Side-chain edits in a minibinder against a Kurthia cobinamide kinase family protein

The target was a cobinamide kinase / cobinamide phosphate guanyltransferase family protein from Kurthia.

Target sequence: MHIIIGGAYNGKRKYVTEQLKTQAVEWCNDLQHSNIENEYAEILVITDLEKQIEPFLNEPEKEVAETFFNKIVKNGFKYKSIYVIIEDIGRGIVPIVSEKRKLRDVLGRLYQLLFAESQTITRIWYGIPQKIK

Starting binder sequence: SRFARKLRRMSDAELEDYIEHRILPNGPEDIAAMSPVNLEASIKSAREALEVAEERLPGASPEHAARFRELIERLERRIRELEEARQ

Predicted complex (target, then binder):
């Protein structure tokens, strides 16, 4: 599992596209509706975890985080490799709306699980990759 | 293919969601950045999804039939765009 992290519009998708240009890639923005292996794709790229989690913020945060983590790992067994594109949430500003605070907390829990499971972590800052792990 | 058989085992709702979220999410900017390997894989996946959606249409309920017609049009447009980019 390879994690690509950075702020919005920092070139995360462009970096992944360039890194994987010799391989067949499937992009997934909704893990809830698909567990099917696509035999024409070698690599799965998962995006938009924030949007995917938003409908579940009335459920216990730990359970939501673990459910999404398990779905990511389960899909990873179906492909040669898996990439997860995530946004940096560590700004220190507390959201005004309670649902936005819950989202940050769920994502924080999920990211800890992803970082522990990952083989690599790359931070993208203004198109510049920095290998952290 | 195994992919087409997996699609055929989906419910109408599952197939609609799969097409919307796994086949169609690549926009025009993504197409311009796609390598030849990705273009070929995307064309194959989209053509098989189109074939399965077309098979479902005659027997679908009115609401699913309307959704499949919309998705078929989007798939046909997407395949044309991918094939043009391959040139």
């Amino acid at each position: 599992m390879h994690i690509i992290i950075g702020g919005a519009y920092n070139g995360k998708r462009k970096y992944v596209t360039e890194q994987l240009k010799t391989q067949a890639v499937e992009w997934c923005n909704d893990l809830q509706h698909s567990n099917i292996e696509n035999e024409y794709a070698e690599i799965l790229v998962i995006t938009d975890l924030e949007k995917q989690i938003e409908p579940f913020l009335n459920e216990p945060e730990k359970e939501v985080a673990e459910t999404f983590f398990n779905k990511i790992v389960k899909n990873g067994f179906k492909y040669k490799s898996i990439y997860v594109i995530i946004e940096d949430i560590g700004r220190g500003i507390v959201p005004i709306v309670s649902e936005k605070r819950k989202l940050r907390d769920v994502l924080g829990r999920l990211y800890q699980l992803l970082f522990a499971e990952s083989q690599t972590i790359t931070r993208i800052w203004y198109g510049i990759p920095q290998k952290i792990k | 293919s195994r992919f087409a058989r997996k699609l055929r085992r989906m419910s109408d709702a599952e197939l609609e969601d799969y097409i919307e979220h796994r086949i169609l999410p690549n926009g025009p900017e993504d197409i311009a950045a796609m390598s030849p390997v990705n273009l070929e894989a995307s064309i194959k996946s989209a053509r098989e999804a189109l074939e399965v959606a077309e098979e479902r249409l005659p027997g679908a309920s009115p609401e699913h039939a309307a959704r499949f017609r919309e998705l078929i049009e989007r798939l046909e447009r997407r395949i044309r765009e991918l094939e043009e980019a391959r040139q």

All structures and binding changes described here were predicted by computation, not measured.

1. V37->Y: predicted binding deteriorated relative to the starting design. The valine, in the binder's fourth helix, had rested against target Q23 and A24. The tyrosine mutant could not be placed reliably on the target, so its contacts were unknown. A large aromatic ring may have been too much for the space that held the compact valine. V37 was retained.

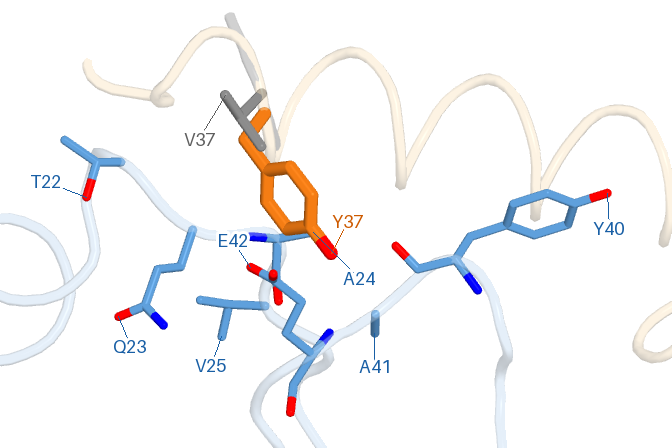
V37->Y laid onto the earlier design's pose near target T22, Q23, A24 and Y40, with the old side chain in gray, the new one in orange and target residues in blue. Throughout, dashed lines are the polar contacts of just the one model drawn; some don't hold up in repeat predictions, and the text doesn't count them.

2. Against the starting design, S1->Y was predicted to leave binding about the same. Serine at the binder's N-terminus only grazed target E39 and Y40, and tyrosine did no more than brush target Y40. A bigger side chain generally adds little unless it finds a surface to settle against. The edit was not kept.

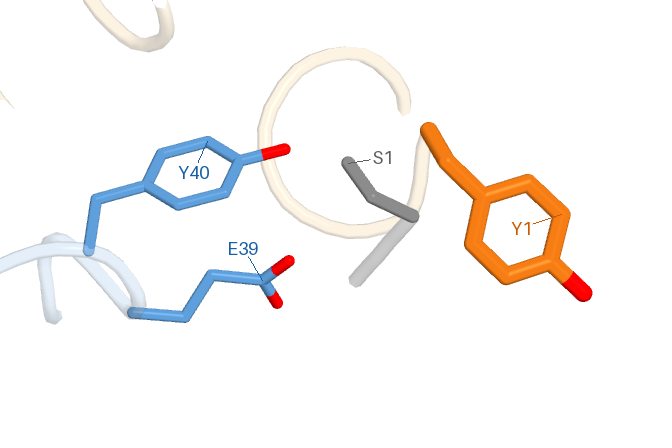
S1->Y beside target E39 and Y40.

3. Predicted affinity for the D17->A mutant went up. Both the old and the new residue, in the binder's second helix, lay against target H33, so no added contact explained the gain. One possibility is that aspartate paid a price for holding its charge partly away from water, a cost that alanine avoided. This mutant became the best design so far.

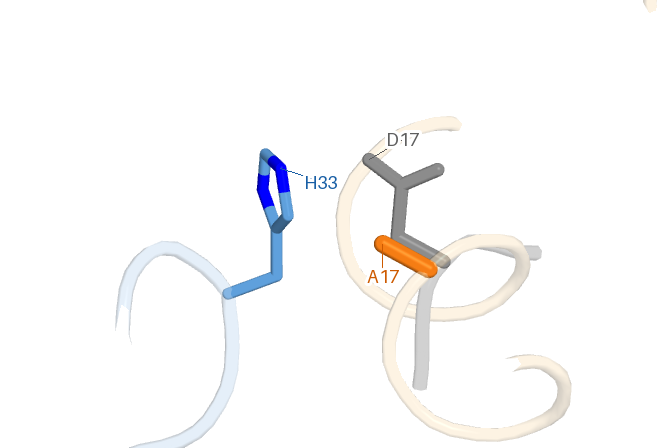
D17->A next to target H33.

4. The modelled effect of P25->M on binding was detrimental. Proline, in the loop after the binder's second helix, had sat against target W27, whereas methionine gave up that contact and only skimmed target N29. Proline rings pair well with aromatic faces and also restrain the backbone, and either property may have mattered here. The proline stayed.

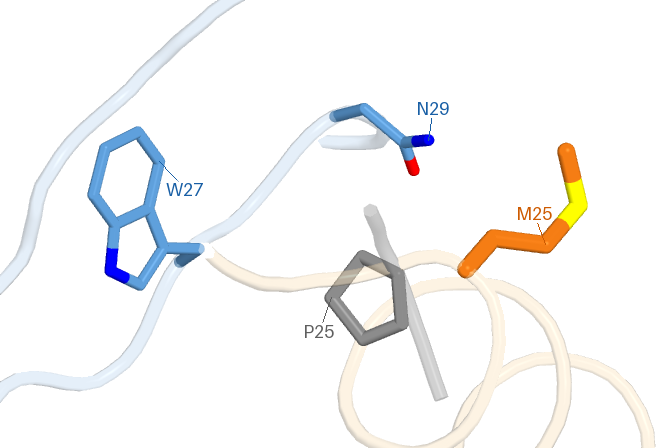
P25->M with target W27 and N29.

5. Once P28->H was in the sequence, computed affinity was far lower. This proline, in the binder's third helix, had no persistent contact with the target, and the mutant yielded no trustworthy bound arrangement. Contacts therefore did not explain the loss, although proline may have helped to shape the start of the helix. The edit was dropped.

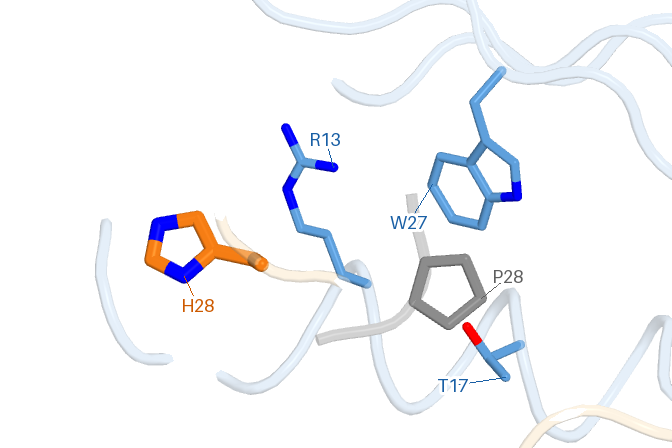
P28->H superimposed on the earlier design's pose, with target R13, T17 and W27.

6. In silico, the P28->V mutant's affinity declined relative to the best design so far. Valine made only glancing contact with target R13, and nearby binder P25 lost its hold on target W27. Together with the histidine result, this suggested that P28 worked indirectly, by positioning the neighboring loop. The design carrying only D17->A remained in place.

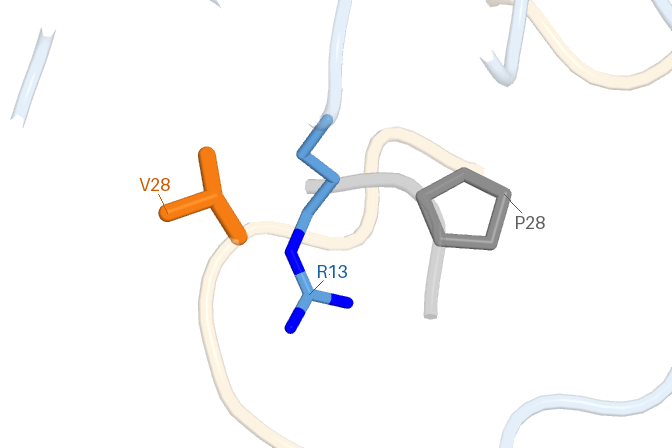
P28->V near target R13, with the old binder laid onto the new pose.

7. M10->L/A33->I: predicted binding improved over the best design so far. In the loop after the binder's first helix, leucine kept methionine's contact with target I36 and added target S34. In the third helix, isoleucine reached target K14 and T17, where alanine had made no lasting contact. Elsewhere, binder R22 gained a hydrogen bond to target N75 while losing its packing against target S34, and binder P25 picked up target N29. Isoleucine plausibly covered the nonpolar parts of the lysine and threonine, but neither edit was tested alone, so the credit could not be divided. Both were carried forward.

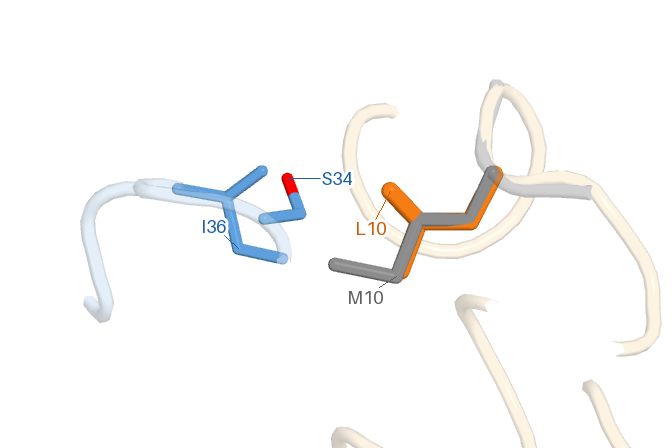
M10->L alongside target S34 and I36.

8. Against the best design so far, S45->V was predicted to make a poorer binder. Serine in the binder's fourth helix had formed a hydrogen bond with target N38. Valine, which has no hydroxyl, leaned on target Y40 instead, and the contact between binder P25 and target W27 also disappeared. The new nonpolar contact apparently did not repay these losses, and S45 was kept.

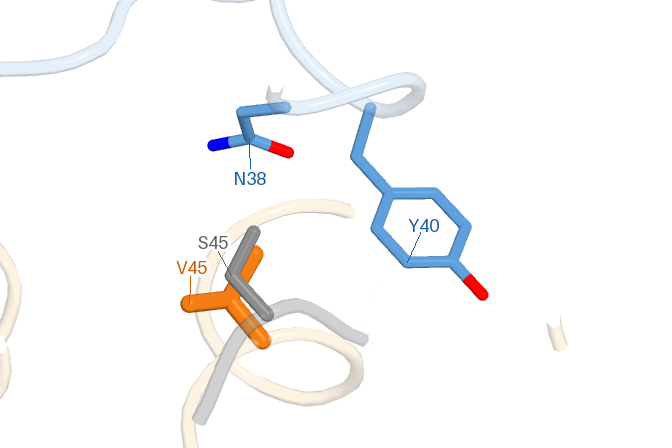
S45->V with target N38 and Y40.

9. Predicted affinity for the A17->H mutant rose. Where alanine had touched only target H33, histidine lay against target D30, Q32 and H33 and formed a hydrogen bond to that aspartate. Binder R22 also gained a hydrogen bond to the backbone of target S34. The order of preference at this position, histidine over alanine over aspartate, suggested that the acidic target D30 suited a hydrogen-bond donor better than another negative charge. H17 joined L10 and I33 in the best design so far.

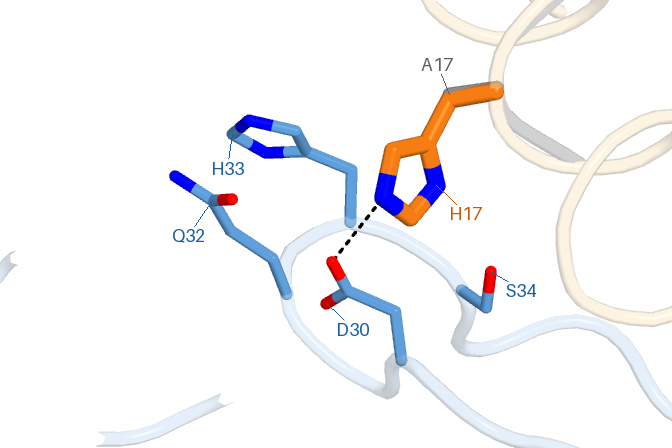
A17->H among target D30, Q32, H33 and S34.

10. The computed effect of F3->S/S45->L on binding was strongly detrimental. Phenylalanine in the binder's first helix had spread across target N38, E39 and Y40. Serine still touched the latter two and formed hydrogen bonds with target E39, but offered much less surface. At binder position 45, leucine replaced the hydrogen bond to target N38 with packing against target N38 and Y40, and binder P25 again parted from target W27. Either edit could have driven the loss, and the added hydrogen bonds did not rescue the pair. Neither was kept.

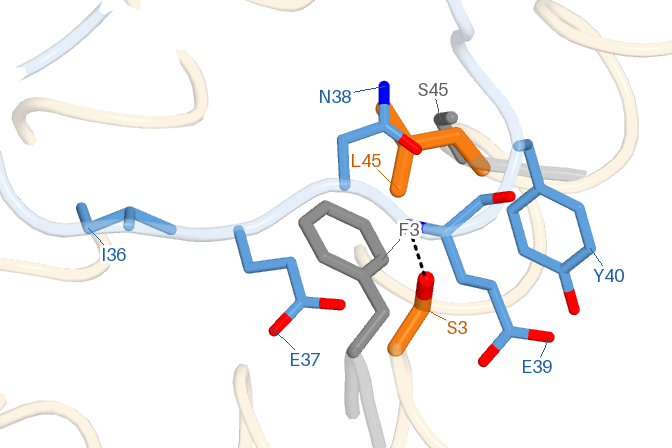
F3->S/S45->L along target residues I36 to Y40.

11. With S45->Y in the sequence, expected affinity was far lower. The serine that had bonded to target N38 was gone, and no dependable placement emerged for the mutant. Tyrosine also has a hydroxyl, but holds it much farther from the backbone on a rigid ring. Alongside the valine result, this suggested that the site favored a side chain both small and polar. Serine stayed.

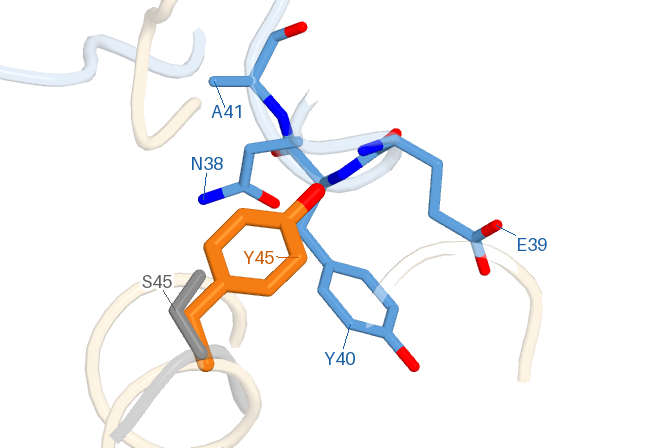
S45->Y overlaid on the earlier design's pose, with target N38, E39, Y40 and A41.

12. In silico, the K44->R mutant's affinity was on par with the best design so far. Lysine and arginine each rested on target Y40 from the binder's fourth helix. Both are long and positively charged, and the broader tip of arginine found no additional partner, which probably made them interchangeable. The lysine was left in place.

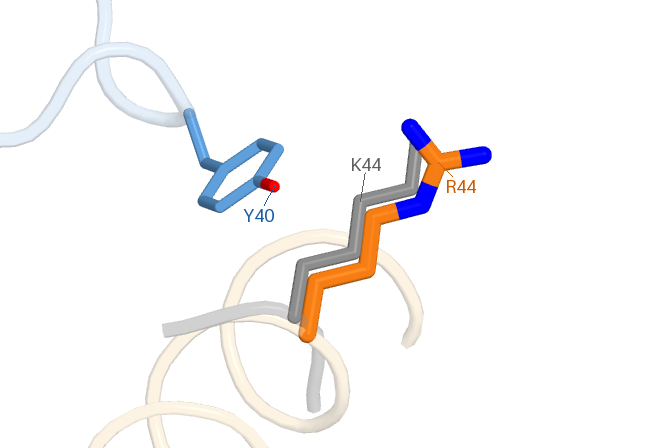
K44->R beside target Y40.

13. P25->E: modelled binding weakened versus the best design so far. Like methionine, glutamate lost proline's contact with target W27 and scarcely reached target N29. The surrounding interface shifted too: binder P28 met target W27, binder E14 met target H33, and binder H17 bonded to the backbone of target Q32. Meanwhile, binder R22 lost its bond to the backbone of target S34, and binder I33 left target T17. Poorer results with both a nonpolar and an acidic replacement pointed to the shape of proline itself. The edit was discarded.

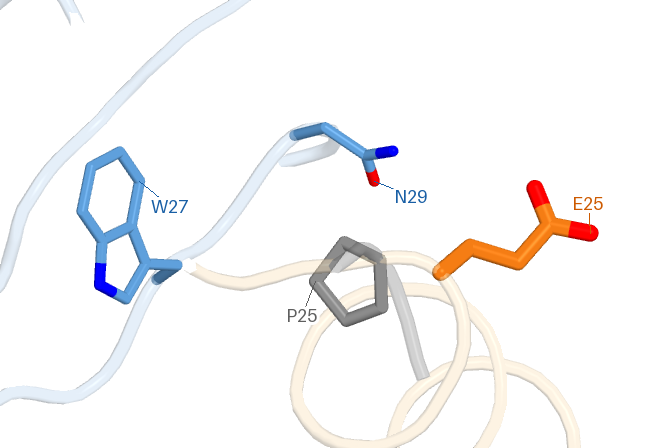
P25->E near target W27 and N29.

14. Against the best design so far, K6->R was predicted to give a much poorer binder. Lysine in the binder's first helix had lain along target I36 and formed a salt bridge with target E37. The arginine mutant had no reliable bound structure, leaving the cause unresolved. Since the charge was preserved, side-chain shape or reach may have mattered, and a swap tolerated at binder position 44 did not transfer here. K6 was retained.

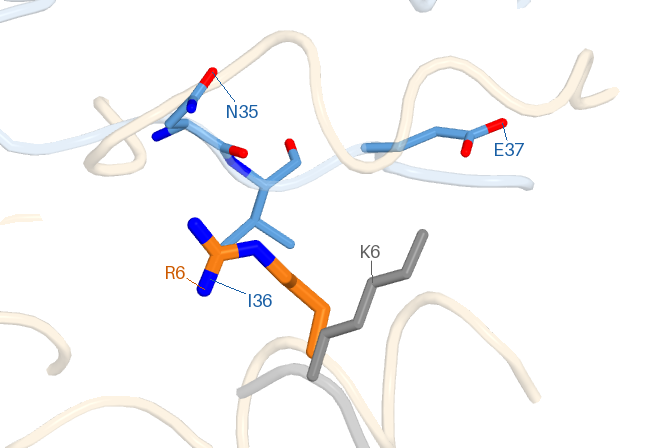
K6->R laid onto the earlier design's pose, with target N35, I36 and E37.

15. Predicted affinity for the N38->Q mutant went up. Asparagine in the binder's fourth helix had touched target V25 and formed a hydrogen bond with its backbone. Glutamine, longer by one methylene group, bonded instead to the backbone of target T17 and L20. Binder A41 also settled against target A24, and binder E14 against target H33. The extra reach probably let the same amide group find better-placed partners at the end of a target helix. Q38 was added to the best design so far.

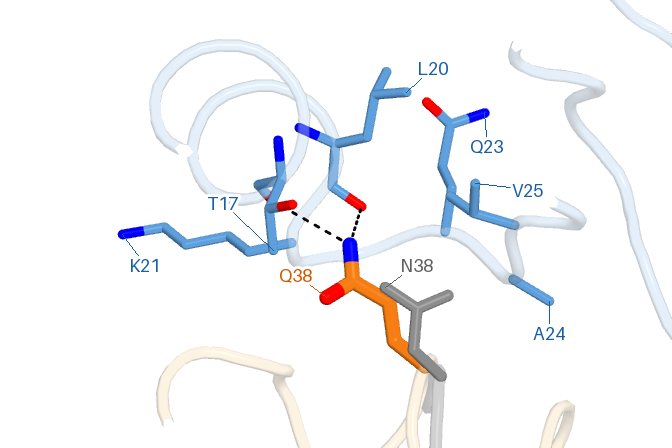
N38->Q with target T17, L20, K21, Q23, A24 and V25.

16. The predicted effect of P25->R/E48->V on binding was unfavorable. Arginine in the binder's loop gave up target W27 for a faint touch on target N29, as the other replacements for this proline had done. In the fourth helix, valine stayed against target Y40 but could not reproduce glutamate's hydrogen bond to it. New hydrogen bonds linked binder H17, R22 and N26 to target H33, the W27 backbone and R13, respectively. However, binder E14 lost target H33, binder H17 lost target Q32, and the backbone bond between binder H21 and target N29 broke. The earlier mutants made P25->R a likely contributor, while the role of E48->V remained unknown. Neither was adopted.

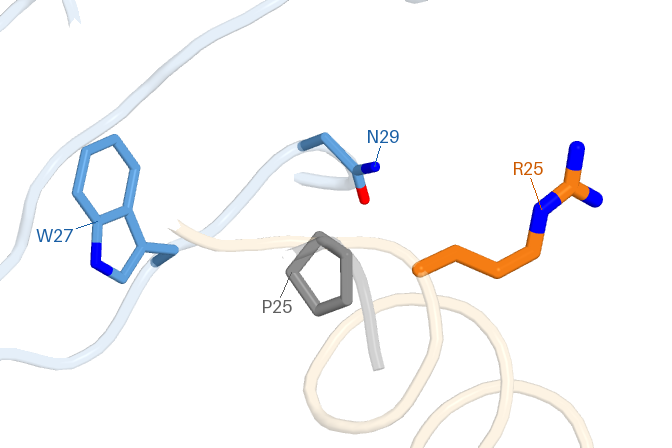
P25->R beside target W27 and N29.

17. Once F3->Y/V37->L was in the sequence, computed affinity was essentially unchanged. Tyrosine reproduced phenylalanine's contacts with target I36, N38, E39 and Y40, including the hydrogen bond from the binder backbone to target E39. Leucine covered target T22, Q23 and A24 just as valine had, and binder N26 gained a hydrogen bond to target R13. Keeping one position aromatic and the other aliphatic seemed sufficient, although opposing effects could have cancelled. The pair was not carried forward.

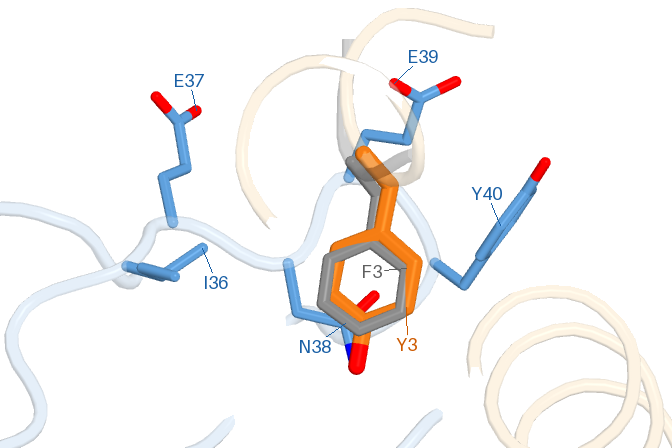
F3->Y along target residues I36 to Y40.

18. In silico, the S35->E mutant's affinity fell far below that of the best design so far. Serine, in the loop before the binder's fourth helix, had nestled against target K21 and formed a hydrogen bond with its backbone. Glutamate kept the contact but lost the bond, and made no salt bridge despite the neighboring positive charge. The site probably called for a short hydroxyl at the backbone, a role that a long carboxylate could not fill. S35 stayed.

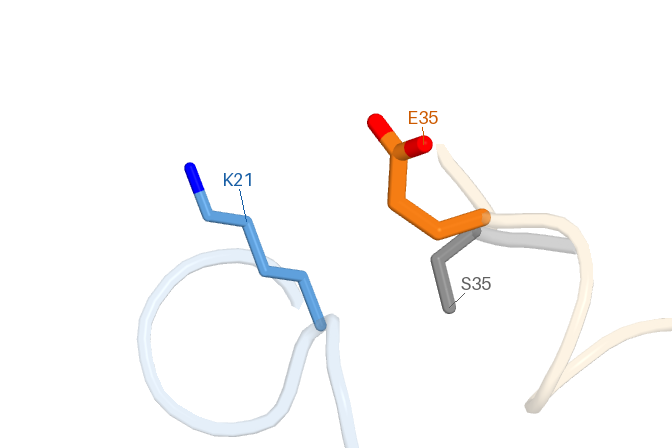
S35->E next to target K21.

The best design overall carried M10->L/D17->H/A33->I/N38->Q relative to the start. It was predicted to bind far better than the starting design, and its interface was modelled with confidence.

Final binder sequence: SRFARKLRRLSDAELEHYIEHRILPNGPEDIAIMSPVQLEASIKSAREALEVAEERLPGASPEHAARFRELIERLERRIRELEEARQ

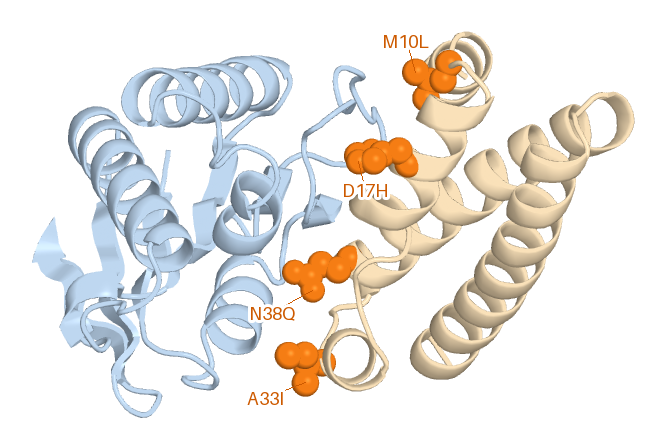
The whole final complex, with the target in pale blue, the binder in pale orange and the side chains that differ from the start as orange spheres.

Along the target loop from I36 to Y40, the predictions favored a mix of broad packing and closely fitted polar contacts. On the binder, that meant an aromatic ring at position 3, lysine at 6 to pair with target E37, and a small serine at 45 to bond with target N38. Binder L10 and Y18 lay against target I36, while binder E48 and either lysine or arginine at 44 met target Y40.

Around target E26 to S34, they favored histidine at binder position 17, ahead of alanine and then aspartate. Its packing against target D30, Q32 and H33 persisted in the final model, although its hydrogen bond did not. Proline was preferred at binder position 25, against target W27, and at 28, probably for structural support. Binder Y18 and R22 engaged target E26, and binder H21 bonded to target N29, but these positions were never varied.

Across target K14 to A24, the preferred binder had serine at 35 and glutamine at 38 to bond with the target backbone, and a modest aliphatic side chain at 37. Isoleucine at 33, favored in combination with L10, covered target K14 and T17. The predictions argued against replacing either proline, putting tyrosine at 37, enlarging the serines at 35 and 45, or treating arginine as a safe substitute for lysine at 6.